Side-chain replacements in a minibinder against a Pontibacter DUF3221 protein

The target is a DUF3221 domain-containing protein from Pontibacter. Its site is a surface of β-strands and adjoining loops, faced by a helical minibinder of 90 residues.

Target sequence: MPDTQPDVYGYITHIKYTAKNGSKSSAVVAVKSLEDVVSTYKDASVRIDEHTLMENEVGEKLDIGQLREGHQIQAWFEGEVQEKDPVLGYAKAVRISP

Starting binder sequence: SYLFYELLDKLKREPSSKDAIVKIIFLFMIDYKSEEEVRRNIREFVSAVRKSKKAEEIIKYIREVLDTFKDSEDEDMKEVIRILNELLNQ

The two are predicted to dock like this:
């Protein structure tokens, strides 16, 4: 799990599962910024797949199906960030609370 | 539970901590076992908020968070919203 400033830091407002077979192996989550925390971006759409490192605050691994609206999330992007409103990026890692 | 009381204590030290407020609200949903238990914990949360010097600011933020989820289809979230609104309006 990265120890750098997260790109996104907020709470999940919506989850859309994106795998073509209907499985919970990939998702795009909408994140509303806490705003009083340090992050590169504010509100964001975060793309997550089976390669994303997903952990809770104590370092236990999670899967995408365990995500819920209201979870706090920190996300670290990898690669190009699409400068939409809100931005869209692929997360190499996310930390979920609770 | 220990986490709930730890978060309440953090909120007392840092009354405008959005991190603590959001964690507490969603702990009610995630650890939902019965309406009676959740209502008891929400009463304790609301009581702590009302004793804060920042009560109005905290309540305003709680209402903003709840409004974000007003159309949620999550039954536990809907119950937490209902109970929390009820107790904030007393």
């Amino acid at each position: 799990m990265p120890d750098t400033q997260p790109d996104v830091y907020g709470y999940i407002t919506h989850i859309k599962y994106t795998a073509k077979n209907g499985s919970k192996s990939s998702a795009v989550v909408a994140v509303k910024s806490l705003e009083d925390v340090v992050s590169t971006y504010k509100d964001a759409s975060v793309r997550i797949d089976e390669h994303t490192l997903m952990e809770n605050e104590v370092g236990e691994k999670l899967d995408i199906g365990q995500l819920r609206e209201g979870h706090q999330i920190q996300a670290w992007f990898e690669g190009e960030v699409q400068e939409k409103d809100p931005v869209l990026g692929y997360a190499k890692a996310v930390r979920i609370s609770p | 539970s220990y986490l709930f009381y730890e978060l309440l204590d953090k909120l007392k030290r840092e009354p405008s901590s959005k991190d603590a407020i959001v964690k507490i609200i969603f702990l009610f949903m995630i650890d939902y076992k019965s309406e009676e238990e959740v209502r008891r914990n929400i009463r304790e949360f609301v009581s702590a908020v009302r004793k804060s010097k920042k009560a109005e600011e905290i309540i305003k933020y709680i209402r903003e968070v709840l409004d974000t989820f007003k159309d949620s289809e999550d039954e536990d979230m809907k119950e937490v919203i209902r109970i929390l609104n009820e107790l904030l309006n007393q």

All structures and outcomes here come from prediction, and none reflects a measured affinity.

In the starting model, binder helix 2 runs past target Leu34, Tyr11, Gln72, Gly70 and Pro98, while helix 4 meets target Tyr11, Thr13, Glu69 and Gly70. Each trial makes one replacement in the running best, initially the starting design, and the replacement is carried forward only if the prediction improves.

Trial 1 makes Ile30Glu in helix 2, and predicted binding is essentially unchanged. The isoleucine rests against target Pro98, a nonpolar partner less suited to a carboxylate. The variant cannot be placed reliably on the target, so contacts do not explain the neutral result.

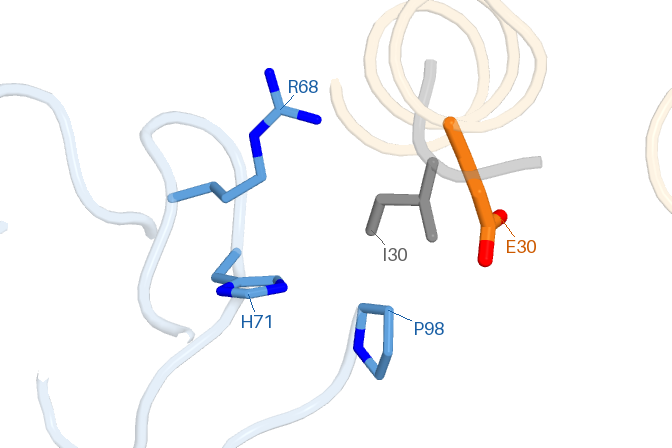
Ile30Glu near target Arg68, His71 and Pro98, with the old side chain in gray, the new one in orange and target residues in blue. Here and below, any dashes link polar atoms that lie close in one sampled model; some don't hold up in repeat predictions, and the text doesn't count them.

With Met77Ser in helix 5, computed binding goes down in trial 2. The methionine only grazes target Glu69, and the serine variant has no dependable placement. A small polar residue may support the surrounding helices less well, although so faint a contact leaves the cause open.

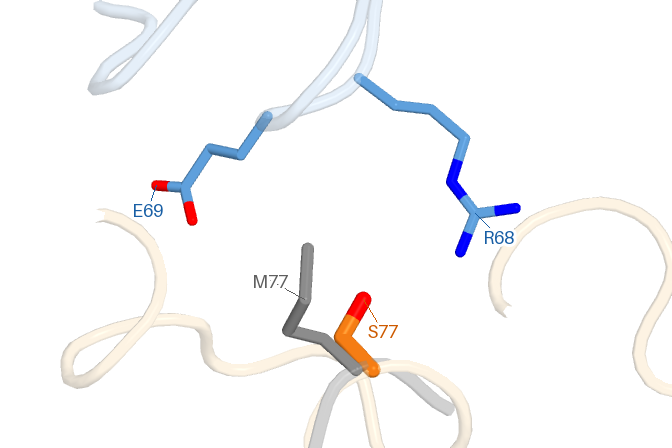
Met77Ser, overlaid on the earlier design's pose, with target Arg68 and Glu69.

Trial 3, Leu27Ile in helix 2, leaves predicted binding about the same. Neither side chain makes lasting contact with the target, consistent with a conservative exchange outside the interface.

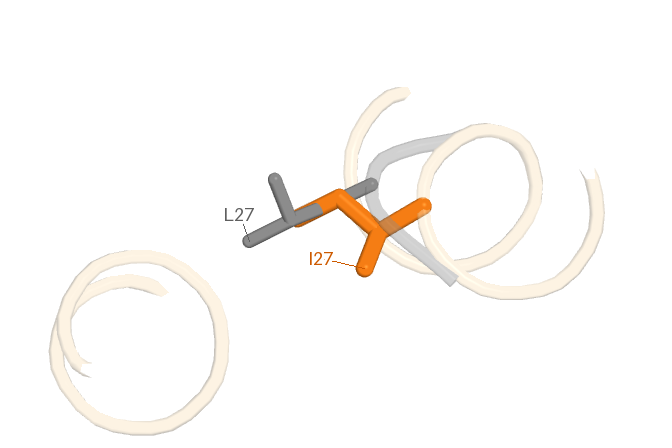
Leu27Ile, with no target residue near enough to be drawn.

In trial 4, Phe69Tyr in helix 4 underperforms in silico. The phenylalanine lies against target Tyr11, Glu69 and Gly70, whereas the variant's position is uncertain. Tyrosine adds only a hydroxyl, which may lack room or a hydrogen-bond partner here.

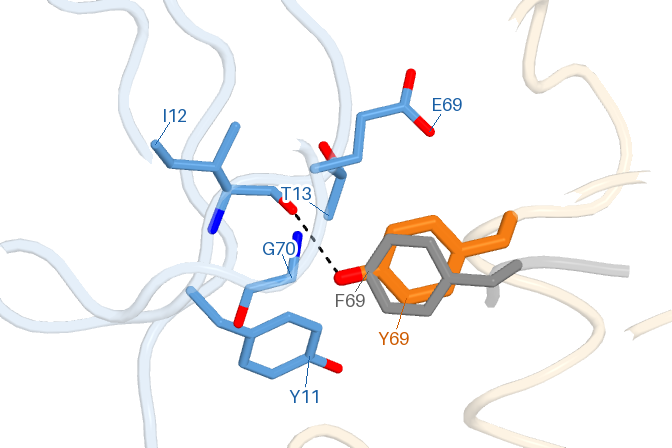
Phe69Tyr with target Tyr11, Ile12, Thr13, Glu69 and Gly70.

Trial 5 introduces Asp19Ser in helix 2, and predicted binding is greatly improved. Both residues hydrogen-bond to target Gln72, including through the backbone, so these contacts do not account for the gain. One possibility is that a small neutral hydroxyl keeps the bonding while avoiding the cost of partly burying a charge. This variant becomes the running best.

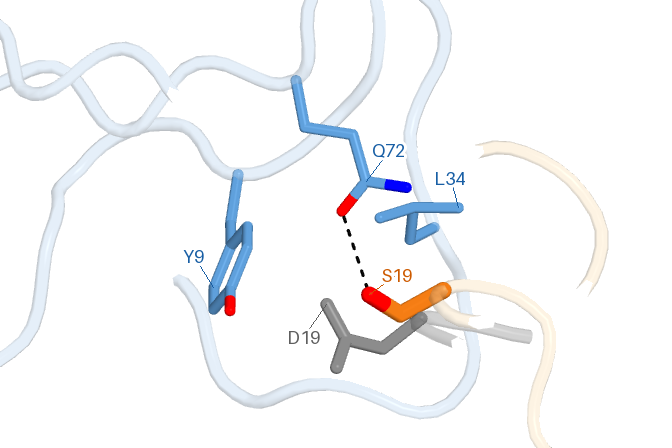
Asp19Ser with target Tyr9, Leu34 and Gln72.

Thr68Pro in helix 4, tested in trial 6, has little effect on computed binding. Proline touches target Thr13 as threonine does, and binder Val65 gains contact with target Tyr11. Proline's tendency to strain a helix might offset that addition. Thr68 stays in the binder.

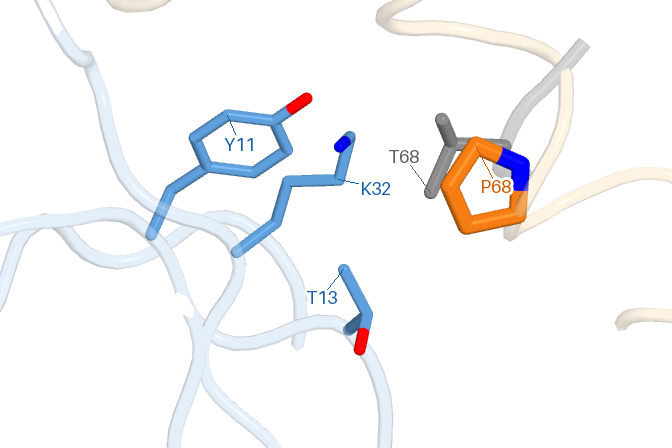
Thr68Pro with target Tyr11, Thr13 and Lys32.

Trial 7 places Asp74His in the loop after helix 4, and predicted binding holds level. The aspartate's salt bridge to target Arg68 disappears and histidine finds no steady partner, while binder Lys23 gains a hydrogen bond to target Ser97. Either the bridge contributes little or the new bond compensates for it.

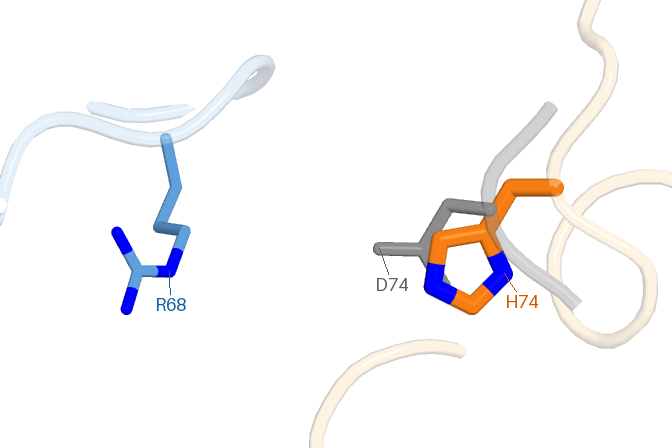
Asp74His with target Arg68.

Computed binding drops sharply with Phe26Pro, the helix 2 replacement of trial 8. In the running best, the ring spreads across target Arg68, Glu69, Gly70, His71 and Pro98, but the variant yields no reliable complex. Proline removes that broad surface and lacks the amide hydrogen used in helical bonding, and either loss could be responsible.

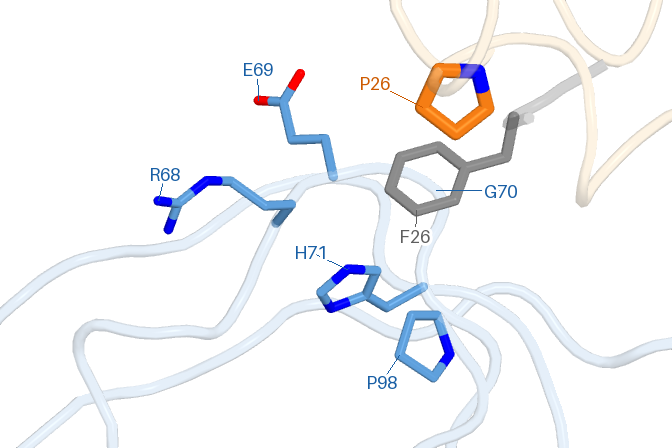
Phe26Pro with target Arg68, Glu69, Gly70, His71 and Pro98.

In trial 9, Val22Tyr in helix 2 performs about as well in silico as the running best. Tyrosine keeps valine's contact with target Tyr11, but the binder shifts. Binder Met29 and Thr68 now meet target Arg68 and Lys32, respectively, and binder Ser72 hydrogen-bonds to target Glu69. In exchange, binder Lys18 leaves target Asp36, and binder Ser19 loses its backbone hydrogen bond to target Gln72. Gains and losses appear to cancel, and valine is retained.

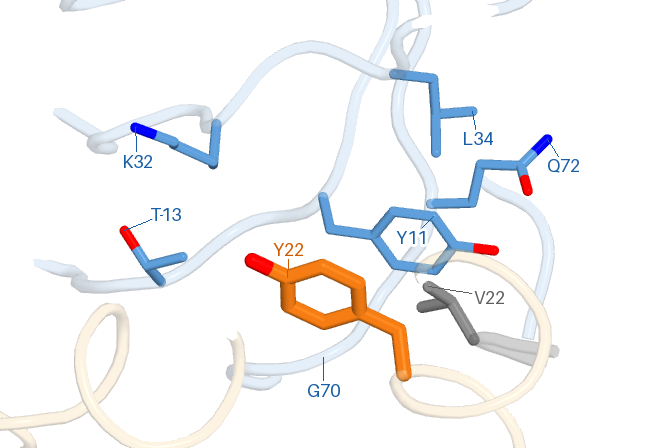
Val22Tyr with target Tyr11, Thr13, Lys32, Leu34, Gly70 and Gln72.

Trial 10 makes Val22Trp at the same position, which is expected to reduce affinity severely. Valine fits against target Tyr11, whereas the tryptophan variant has no well-defined arrangement on the target. Since tyrosine already moves the binder, the larger indole may exceed what a shift can accommodate.

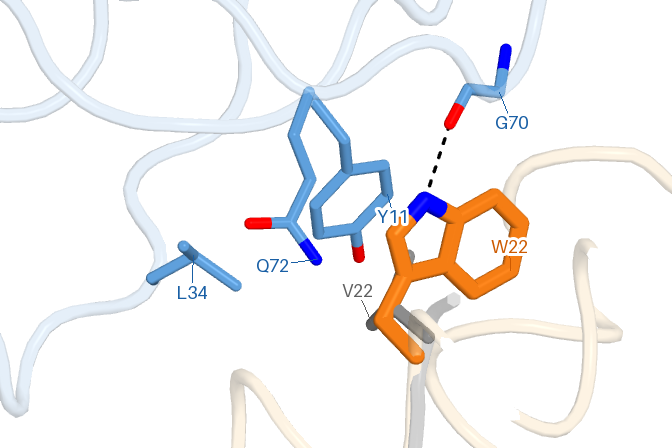
Val22Trp with target Tyr11, Leu34, Gly70 and Gln72.

Trial 11 repeats Phe69Tyr, now in the binder carrying Ser19, and predicted binding is greatly reduced. Here the phenylalanine contacts target Tyr11, Thr13 and Glu69, and the tyrosine variant again cannot be positioned with confidence. A loss in both backgrounds strengthens the inference that this patch disfavors the hydroxyl.

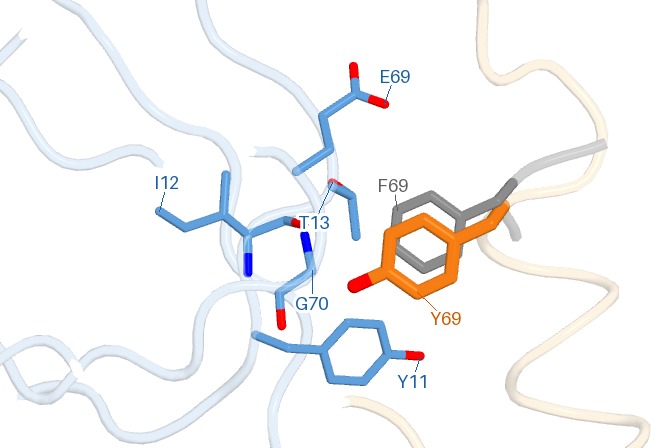
Phe69Tyr, overlaid on the earlier design's pose, with target Tyr11, Ile12, Thr13, Glu69 and Gly70.

Lys23Leu in helix 2 underperforms by a wide margin in silico in trial 12. The lysine forms a salt bridge with target Glu57 and lies along target Gln72. The variant's contacts are uncertain, but leucine is shorter and uncharged, so losing the ion pair is a plausible cause.

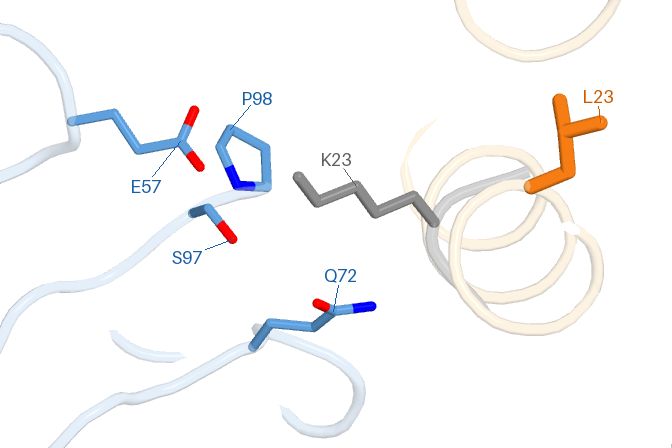
Lys23Leu, overlaid on the earlier design's pose, with target Glu57, Gln72, Ser97 and Pro98.

Trial 13 tests Lys23Tyr, and computed binding goes down steeply. No trustworthy model emerges to show what replaces the lysine's contacts with target Glu57 and Gln72. Together with the leucine result, this suggests that neither bulk nor a hydroxyl substitutes for a flexible, positively charged side chain.

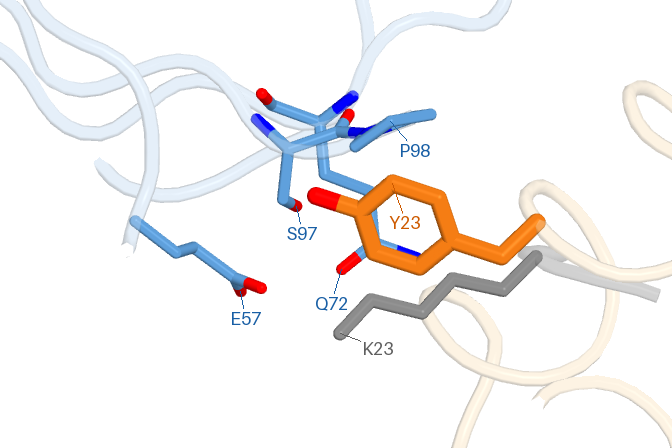
Lys23Tyr, overlaid on the earlier design's pose, with target Glu57, Gln72, Ser97 and Pro98.

In trial 14, Phe69Arg in helix 4 strongly reduces predicted binding. The ring that covers target Tyr11, Thr13 and Glu69 is gone, and the complex becomes poorly defined. Arginine could in principle pair with the glutamate, but the results for both arginine and tyrosine point to a preference for a nonpolar ring.

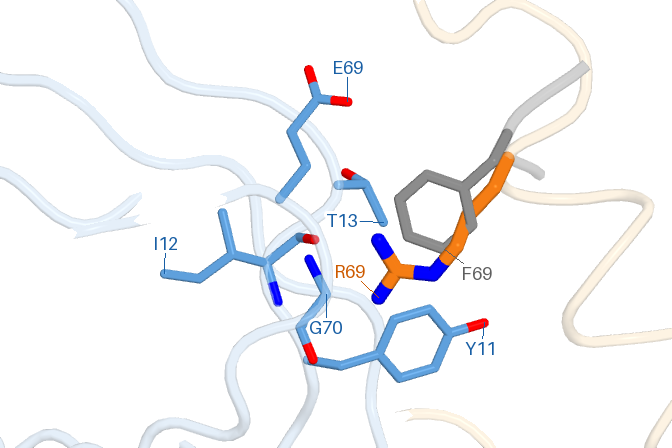
Phe69Arg, overlaid on the earlier design's pose, with target Tyr11, Ile12, Thr13, Glu69 and Gly70.

Trial 15 makes Phe26Tyr in helix 2, which is expected to enhance affinity greatly. The ring gives up contact with target Arg68 and Glu69, stays against Gly70, His71 and Pro98, and adds a hydrogen bond to His71. Binder Ser19, Val22 and Met29 gain contacts with target Leu34, Gly70 and Arg68, respectively, while binder Lys18 parts from target Asp36 and binder Thr68 from target Thr13. The benefit probably comes from keeping an aromatic surface while giving the hydroxyl a partner, perhaps helped by the resettling of helix 2. This variant becomes the running best.

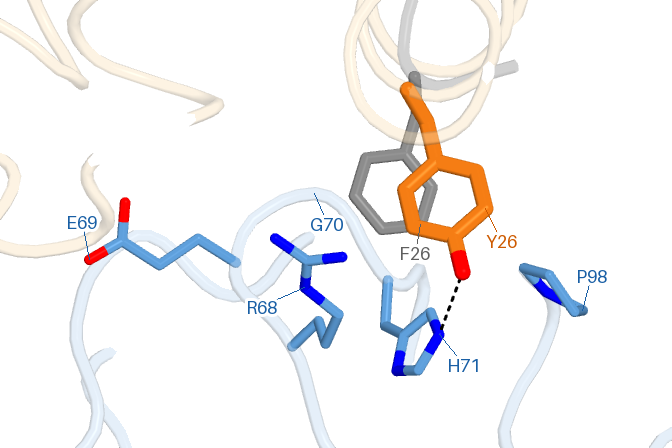
Phe26Tyr with target Arg68, Glu69, Gly70, His71 and Pro98.

With Tyr26Leu in trial 16, computed binding falls far below that of the running best. Leucine still touches target Gly70 and His71 but loses Pro98 and the hydrogen bond. Binder Ser19 also loses its contact with target Leu34 and its backbone bond to target Gln72, and binder Lys23 moves off that glutamine. Leucine suits a helix, so the loss suggests a need for the ring's reach and shape beyond helix stability or hydrophobicity alone.

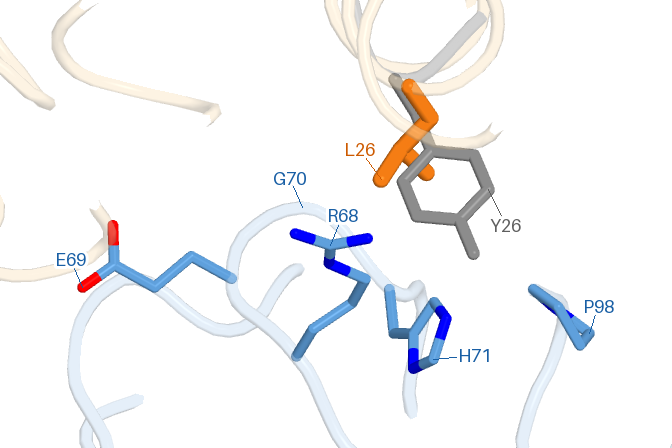
Tyr26Leu with target Arg68, Glu69, Gly70, His71 and Pro98.

Trial 17 introduces Ser19Thr in helix 2, and predicted binding is reduced. Threonine keeps the backbone hydrogen bond to target Gln72 but loses serine's other bond to it and the contact with target Leu34. Binder Lys18 now rests against target Glu35, and binder Lys23 bonds to the backbone of target Pro98, but binder Glu64 comes near the like charge of target Glu35. The extra methyl may disturb a close fit, with repulsion adding to the cost.

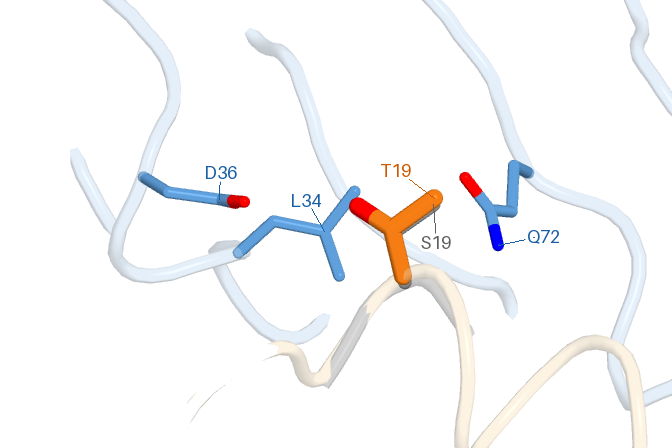
Ser19Thr with target Leu34, Asp36 and Gln72.

In trial 18, Asp9Asn in helix 1 makes no appreciable difference to computed binding. Neither residue engages the target consistently, which probably explains why removing the charge matters little.

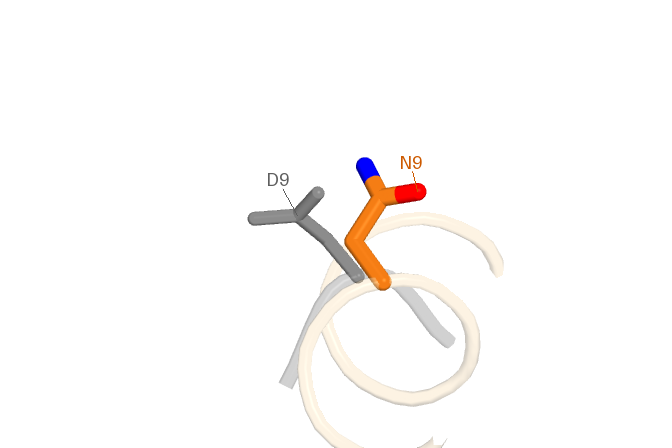
Asp9Asn, with no target residue near enough to be drawn.

The best design overall comes from trial 15 and carries Asp19Ser and Phe26Tyr. It far outperforms the starting design in silico, and its interface is predicted with confidence.

Final binder sequence: SYLFYELLDKLKREPSSKSAIVKIIYLFMIDYKSEEEVRRNIREFVSAVRKSKKAEEIIKYIREVLDTFKDSEDEDMKEVIRILNELLNQ

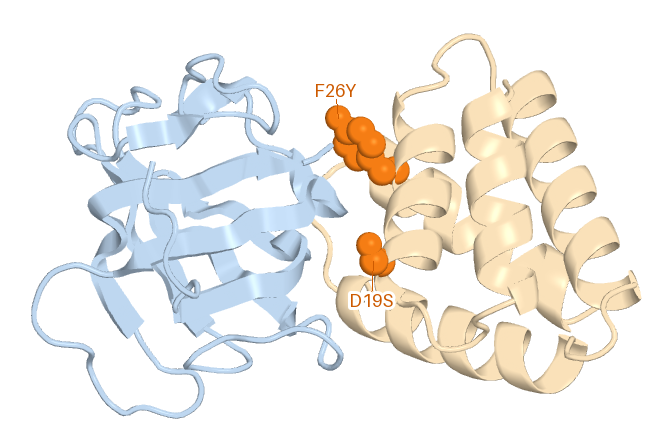
The whole final complex, with the target in pale blue, the binder in pale orange and the side chains from Asp19Ser and Phe26Tyr as orange spheres.

The predictions favor a binder with two aromatic residues flanking target Gly70. Binder position 26 does best with tyrosine, which reaches target Pro98 and hydrogen-bonds to target His71, while position 69 prefers phenylalanine against target Tyr11, Thr13 and Glu69. The same added hydroxyl thus helps at one ring and hurts at the other. Along binder helix 2, the models favor a small neutral serine at 19 beside target Gln72 and Leu34, a compact valine at 22 against target Tyr11 (tyrosine is tolerated), and a flexible, positive lysine at 23 near target Gln72, although its salt bridge to target Glu57 is absent from the final model. At the edge, methionine is preferred to serine at binder position 77, whereas the salt bridge from binder Asp74 to target Arg68 appears replaceable.

The replacements that the predictions advise against are proline or leucine at binder position 26, tyrosine or arginine at 69, tryptophan at 22, leucine or tyrosine at 23, and aspartate or threonine in place of serine at 19.